Engineer: The target is a cytoplasmic protein from Bacillales, with this sequence: MQYNDQMKNRVKRVEGQVRALLRMMEEEKDCKDLVAQMSAARNALDRTIGLVVSTNLEHCVREQITKGEGTEELIQEAVNLLVKSR

The starting minibinder is: NELREKIERLLENMPSMSEEELKRSFASIFMKIIKSLAESSGEGGEEDLSRLFKLFRDFIVALFADDYEGAEEALEEFLEMAQ

Predicted structure:
Amino acid sequence: MQYNDQMKNRVKRVEGQVRALLRMMEEEKDCKDLVAQMSAARNALDRTIGLVVSTNLEHCVREQITKGEGTEELIQEAVNLLVKSR
Amino acid sequence: NELREKIERLLENMPSMSEEELKRSFASIFMKIIKSLAESSGEGGEEDLSRLFKLFRDFIVALFADDYEGAEEALEEFLEMAQ
């Protein structure tokens, strides 16, 4: 699958959030503040997963519309990935 | 018309459904709508198709973030398109 800049930028933001978590731990920040920031990073990655799996399904469906065959199995796999993710 | 009723039922039942049930139900409805549009569509079909995929994406991303208000908004926009 081709991954666009929107997807990559979201992952970059999560990367930054994880690095900030390490600094918070080194600075001995309050546990509630750390967990809240961890939850924010997890949610940001979850939104990225949603973007990836829904975009993957769109790609498969558009290919079926263009070609008309050979894509039904891929569409079912894309739906299963979307449903089973997270 | 039948598909619109299924979306309305989905909106009504969202609070009592699991995330897996929501994703599976909407994906099923969405796939039927896309297939129907692709079979009947002519010149305006790509614009409608792009808008449907945007709404689908918005719904899924919202669910993955536990943003159920955002998911409801996406479904409501979907109903407006189906008129």

Analyst: All structures and binding effects discussed here are computed predictions, not measurements.

Engineer: The first step is L63F, in the binder's third helix, where the backbone of Leu63 hydrogen-bonds to the target's Arg86. What consequence does it have for binding?

Analyst: Binding is predicted to become much weaker, and the variant has no reliable placement on the target. A backbone bond alone doesn't explain such sensitivity, though the bulkier ring may disturb the end of the helix. Leu63 stays.

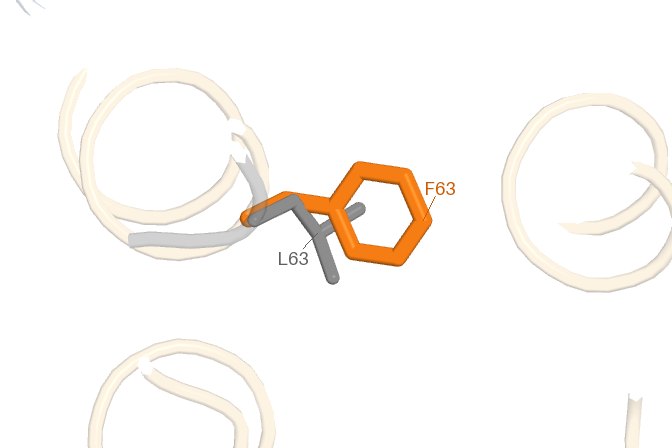
Close-up of L63F, with the old side chain gray and the new one orange; target residues, blue where they appear, are too distant to be drawn here. The close-ups each come from a single predicted structure, whose polar contacts are dashed; only those that persist from model to model count as bonds in the text.

Engineer: Ala38, in the binder's second helix, rests against the target's Ile65. Would you keep the A38K variant or drop it?

Analyst: Either way; predicted binding hardly shifts. The lysine only grazes the target's Gln64, and the binder's Leu49 loses contact with the target's Arg62. This position probably lies at the rim, with room for a long, charged side chain. Ala38 is retained.

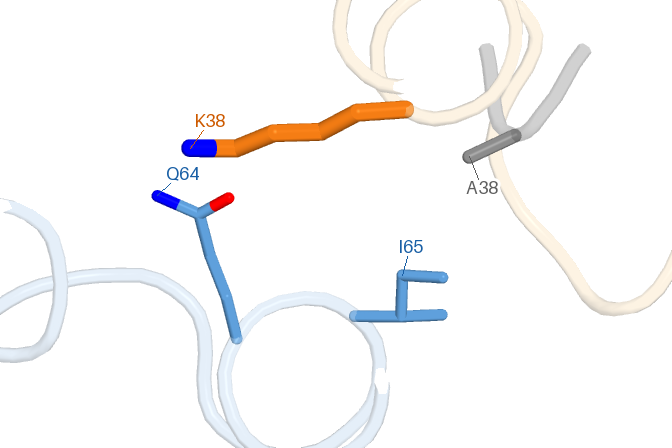
A38K, shown with the target's Gln64 and Ile65.

Engineer: Ser25, in the same binder helix, has no lasting contact with the target. Would S25E be a gain or a loss?

Analyst: Neither one, by prediction. Glutamate makes no lasting contact either, so its charge presumably has little bearing on the interface. The starting sequence remains the best design so far.

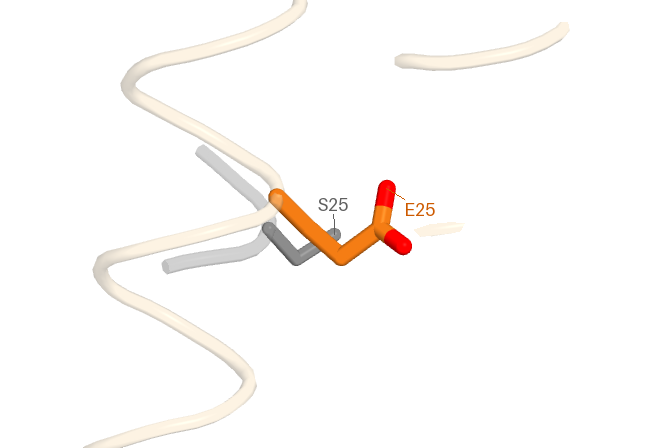
S25E, with no target residue near enough to be drawn.

Engineer: The binder's Leu22 also sits in the second helix without steadily touching the target. Which direction does binding move with L22R?

Analyst: Nowhere; modelled binding stays about flat. The arginine finds no partner on the target. The binder's Leu49 again comes away from the target's Arg62, which suggests that contact is dispensable. Leu22 stays.

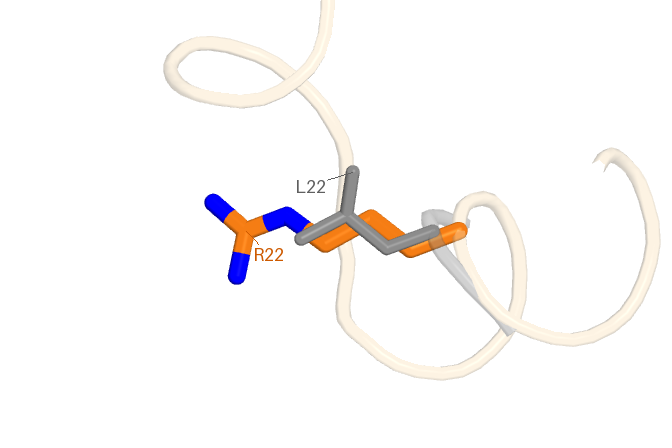
L22R, with no target residue close enough to show.

Engineer: The binder's Phe64, near the end of the third helix, nestles among the target's Asp46, Ile49, Gly50, Val53, Ser85 and Arg86, and its backbone hydrogen-bonds to that arginine. What is the expected affinity change for F64R?

Analyst: A large predicted decrease, with no dependable bound arrangement. The likely trouble is that a charged group must give up water to enter a partly hydrophobic pocket, close to the like charge of the target's Arg86. The substitution is dropped.

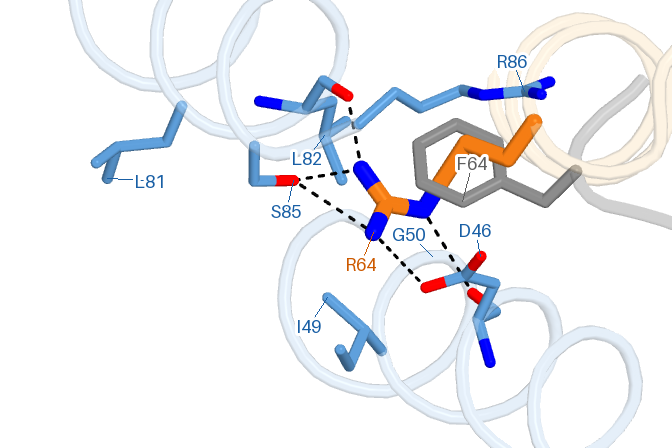
F64R among target residues including Asp46, Ile49, Leu82 and Arg86.

Engineer: Asp67, in the loop after the binder's third helix, just brushes the target's Arg47. Does D67P compromise recognition of the target?

Analyst: Yes, recognition is predicted to be severely compromised, and no convincing complex emerges. So faint a contact can't account for that. Proline restricts the backbone and lacks an amide hydrogen, so it may reshape the loop that holds the binder's Asp66 in a salt bridge with the target's Arg86. Asp67 stays.

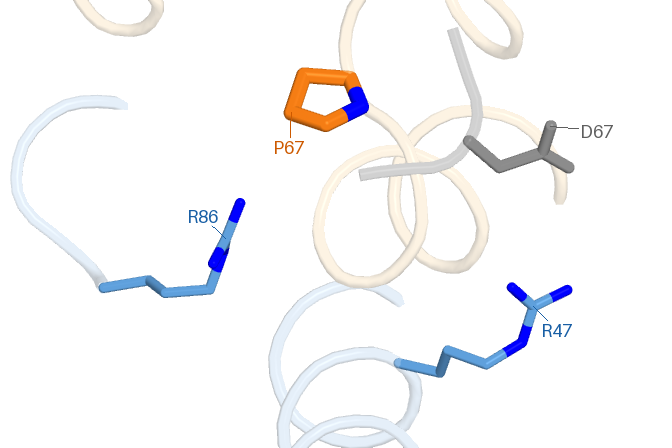
D67P laid onto the earlier design's pose, with the target's Arg47 and Arg86.

Engineer: Ser50, in the binder's third helix, hydrogen-bonds to the target's Arg62. What consequence does S50T have for binding?

Analyst: Essentially none in the prediction. Threonine keeps a hydroxyl but only skims that arginine, so the original hydrogen bond probably contributes little. The starting sequence is still the best design so far.

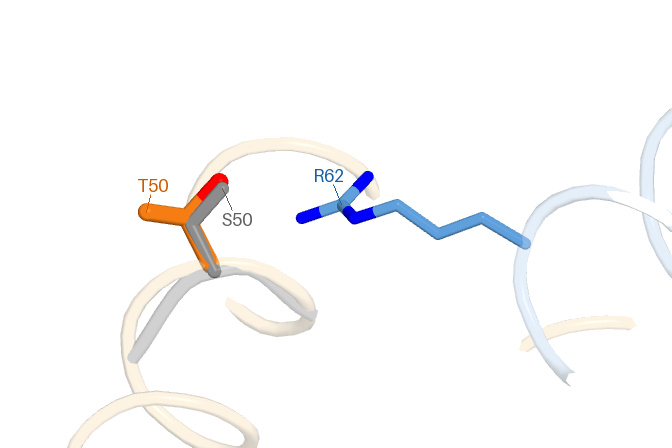
S50T beside the target's Arg62.

Engineer: Ala65 closes the binder's third helix and leans on the target's Arg47. Would you keep the A65G variant or drop it?

Analyst: Keep it; predicted binding improves. The side-chain contact gives way to a hydrogen bond between the glycine backbone and the target's Asn43, while the binder's Val61 stops touching the target's Gly50. Glycine allows backbone angles that alanine disfavors, which may let the helix end reach its new partner. This becomes the best design so far.

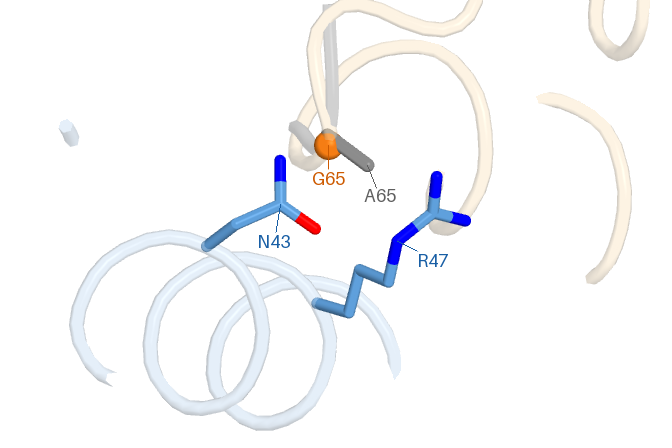
A65G with the target's Asn43 and Arg47.

Engineer: On that design, the binder's Phe64 still lies between the target's helix around Ile49 and its tail at Ser85 and Arg86. Would F64Y be a gain or a loss?

Analyst: Neither one, as computed. Tyrosine preserves much of the packing and the backbone bond to the target's Arg86, and adds hydrogen bonds to the target's Ser85 and the backbone of its Leu82. However, contact with the target's Val53 goes, as does the bond from the binder's Lys23 to the target's Ser85 backbone. The new bonds may merely repay those losses and the cost of burying a hydroxyl. Tyrosine isn't carried forward.

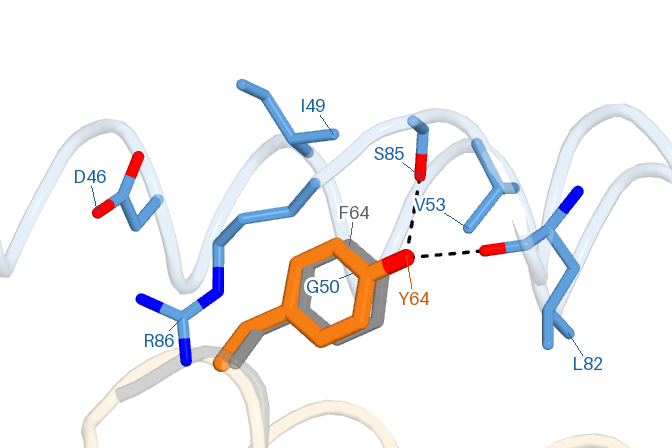
F64Y among target residues including Ile49, Val53, Leu82, Ser85 and Arg86.

Engineer: F64M replaces the same binder phenylalanine in that pocket. Which direction does binding move?

Analyst: Upward, in the prediction. Methionine fits against the target's Asp46, Ile49, Leu82 and Arg86, keeping the backbone bond to that arginine. The binder's second helix adjusts too: its Phe30 meets the target's Ile75, and its Arg24 trades contact with the target's Val83 for a hydrogen bond to the target's Asn80. The binder's Lys23 loses its bonds to the target's backbone at Val83 and Ser85 and approaches the like charge of Arg86.

Phenylalanine, tyrosine and methionine are all accommodated where arginine isn't, so the pocket seems to want an uncharged, largely hydrophobic occupant. A flexible one may let the helices settle better than a rigid ring does. The best design so far is now A65G+F64M.

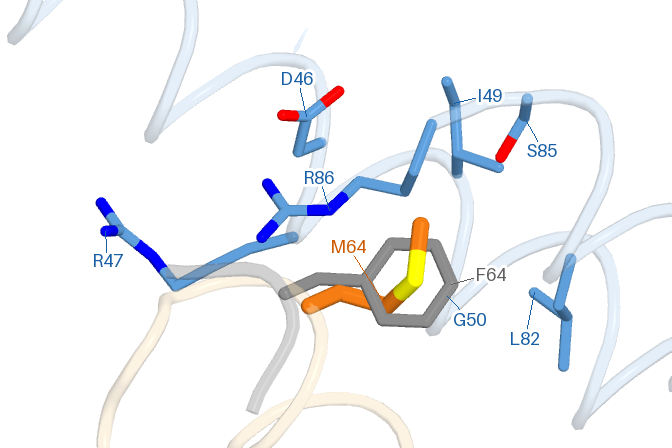
F64M among target residues including Asp46, Ile49, Leu82 and Arg86.

Engineer: The binder's Phe30 now touches the target's Ile75. What is the expected affinity change for F30L?

Analyst: A predicted increase. Leucine holds the same contact, while the binder's Ile34 reaches the target's Ile65 and the binder's Phe53 reaches the target's Leu57. The binder's Leu49 lets go of the target's Ile65. Plausibly the smaller hydrophobic side chain lets its neighbors fit more snugly. The best design so far becomes A65G+F64M+F30L.

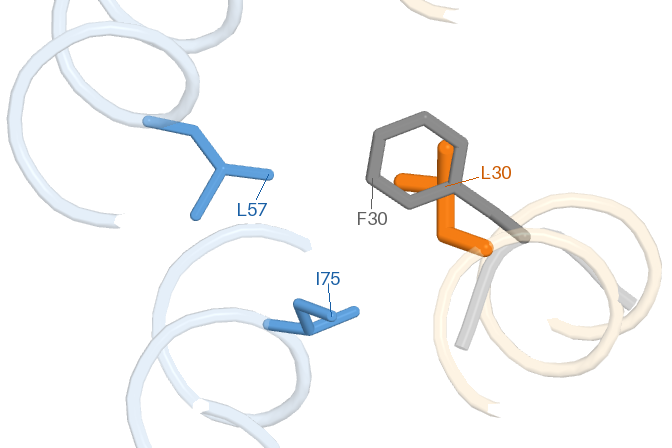
F30L with the target's Leu57 and Ile75.

Engineer: Glu19, early in the binder's second helix, forms a salt bridge with the target's Arg86. Does E19L compromise recognition?

Analyst: Yes, predicted recognition suffers greatly. Leucine makes no stable contact with the target, and the contacts just gained by the binder's Ile34 and Phe53 disappear. A hydrocarbon side chain can't pair with arginine's charge, and the distant losses suggest that this salt bridge helps position the whole binder. Glu19 stays.

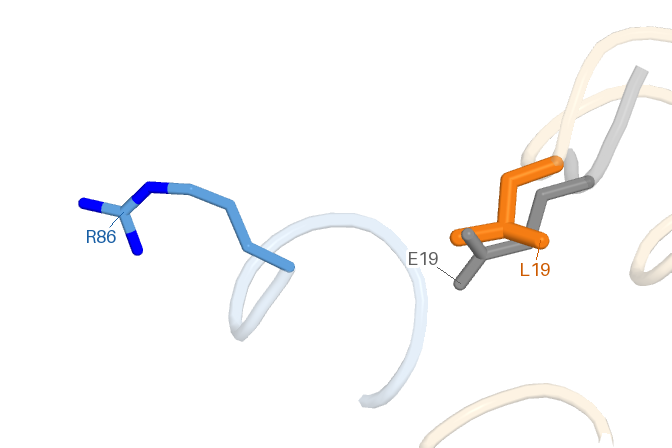
E19L beside the target's Arg86.

Engineer: This step returns to the binder's Ser50, hydrogen-bonded to the target's Arg62. What consequence does S50D have for binding?

Analyst: Computed binding is about unchanged. Aspartate forms a salt bridge with that arginine but also sits near the target's negatively charged Glu58, and the binder's Phe53 slips off the target's Leu57. Attraction and repulsion may cancel, or, since threonine is also neutral here, the position may simply matter little. Ser50 is retained.

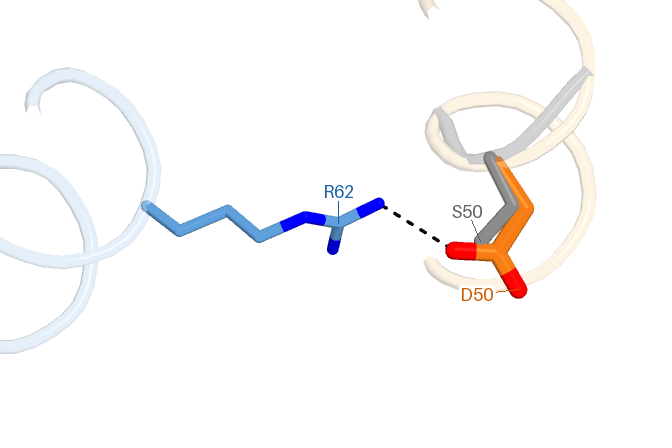
S50D beside the target's Arg62.

Engineer: Met31, in the binder's second helix, lies across the target's Glu72, Ile75 and Gln76. Would you keep the M31S variant or drop it?

Analyst: Either way; expected binding doesn't appreciably shift. Serine only brushes the target's Glu72 and Ile75. The contacts don't explain why losing that packing costs so little, although a partly polar patch may offer methionine little reward. With no gain, Met31 stays.

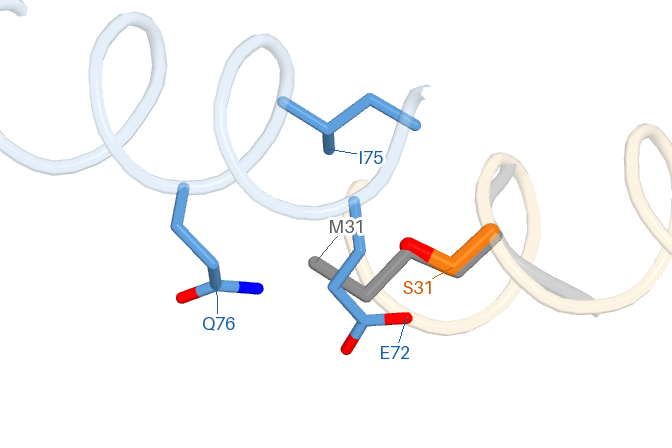
M31S with the target's Glu72, Ile75 and Gln76.

Engineer: In the best design so far, the binder's Ala38 no longer touches the target consistently. Would A38L be a gain or a loss?

Analyst: Neither one is predicted. Leucine does reach the target's Ile65, but like lysine it brings no clear benefit. That fits a peripheral position where extra contact is worth little, and Ala38 remains.

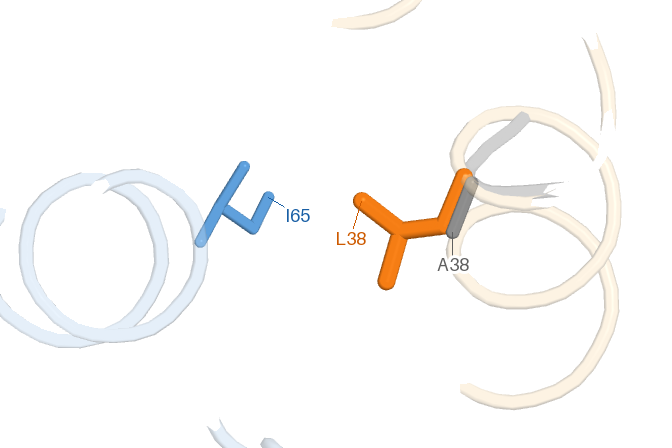
A38L beside the target's Ile65.

Engineer: Phe56, in the binder's third helix, presses against the target's Ser54 and Leu57. Which direction does binding move with F56Y?

Analyst: It stays about level in the prediction. Tyrosine touches the same residues, so the ring probably does the work while the hydroxyl is merely tolerated. Phe56 is kept.

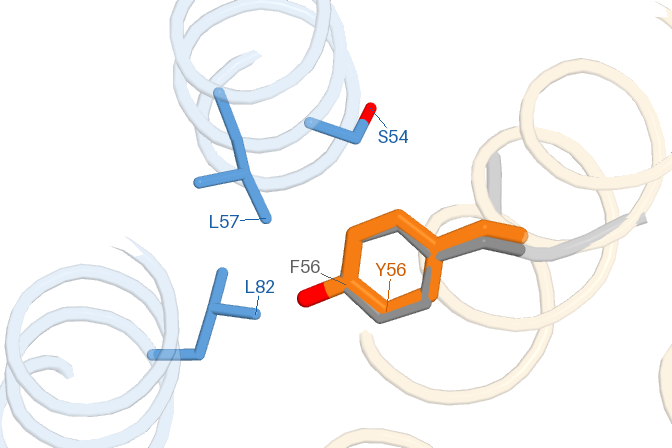
F56Y with the target's Ser54, Leu57 and Leu82.

Engineer: Glu47, early in the binder's third helix, has no persistent partner on the target. Does E47N compromise recognition?

Analyst: No, modelled recognition is essentially unaffected. Asparagine has no such partner either, so the charge here seems unimportant to the interface. Glu47 stays.

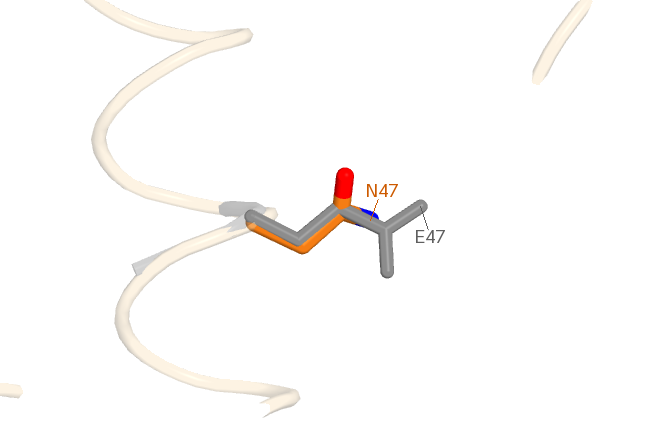
E47N, with no target residue near enough to appear.

Engineer: Which design comes out best overall?

Analyst: The one carrying F30L+F64M+A65G, which is predicted to bind far better than the start and has a confidently modelled interface. Its sequence is: NELREKIERLLENMPSMSEEELKRSFASILMKIIKSLAESSGEGGEEDLSRLFKLFRDFIVALMGDDYEGAEEALEEFLEMAQ

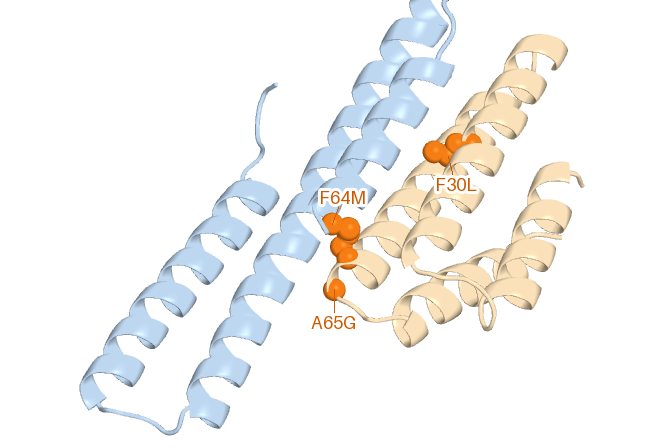
The whole final complex, with the target pale blue, the binder pale orange and the side chains that differ from the start as orange spheres.

Engineer: What does this target want from a binder?

Analyst: The predictions favor a hydrophobic face laid along the target's helices, anchored by charge at the target's terminal Arg86. That arginine takes salt bridges from the binder's Glu19 and Asp66 and a hydrogen bond from the backbone of binder position 64. An acidic side chain at position 19 looks especially valuable, while the case for Asp66 rests on its contact alone.

Binder position 64 favors an uncharged, hydrophobic side chain between the target's Ile49 and Leu82, with methionine ahead of the aromatic rings. Position 65 favors glycine over alanine, apparently for its backbone bond to the target's Asn43, and position 30 favors leucine over phenylalanine against the target's Ile75. The binder's Ile34, Phe53, Phe56, Ile60 and Val61 extend the modelled hydrophobic face, though among these only Phe56 is varied, and it also accepts tyrosine.

The predictions argue against a positive charge at binder position 64, phenylalanine at 63, proline at 67, and trading the acid at 19 for a hydrophobic residue. They are indifferent to the substitutions tried at binder positions 22, 25, 31, 38, 47 and 50, even those that add a contact or a salt bridge. What they favor is keeping the charge pairing around the target's Arg86 intact while refining the fit with smaller or more flexible residues at binder positions 30, 64 and 65.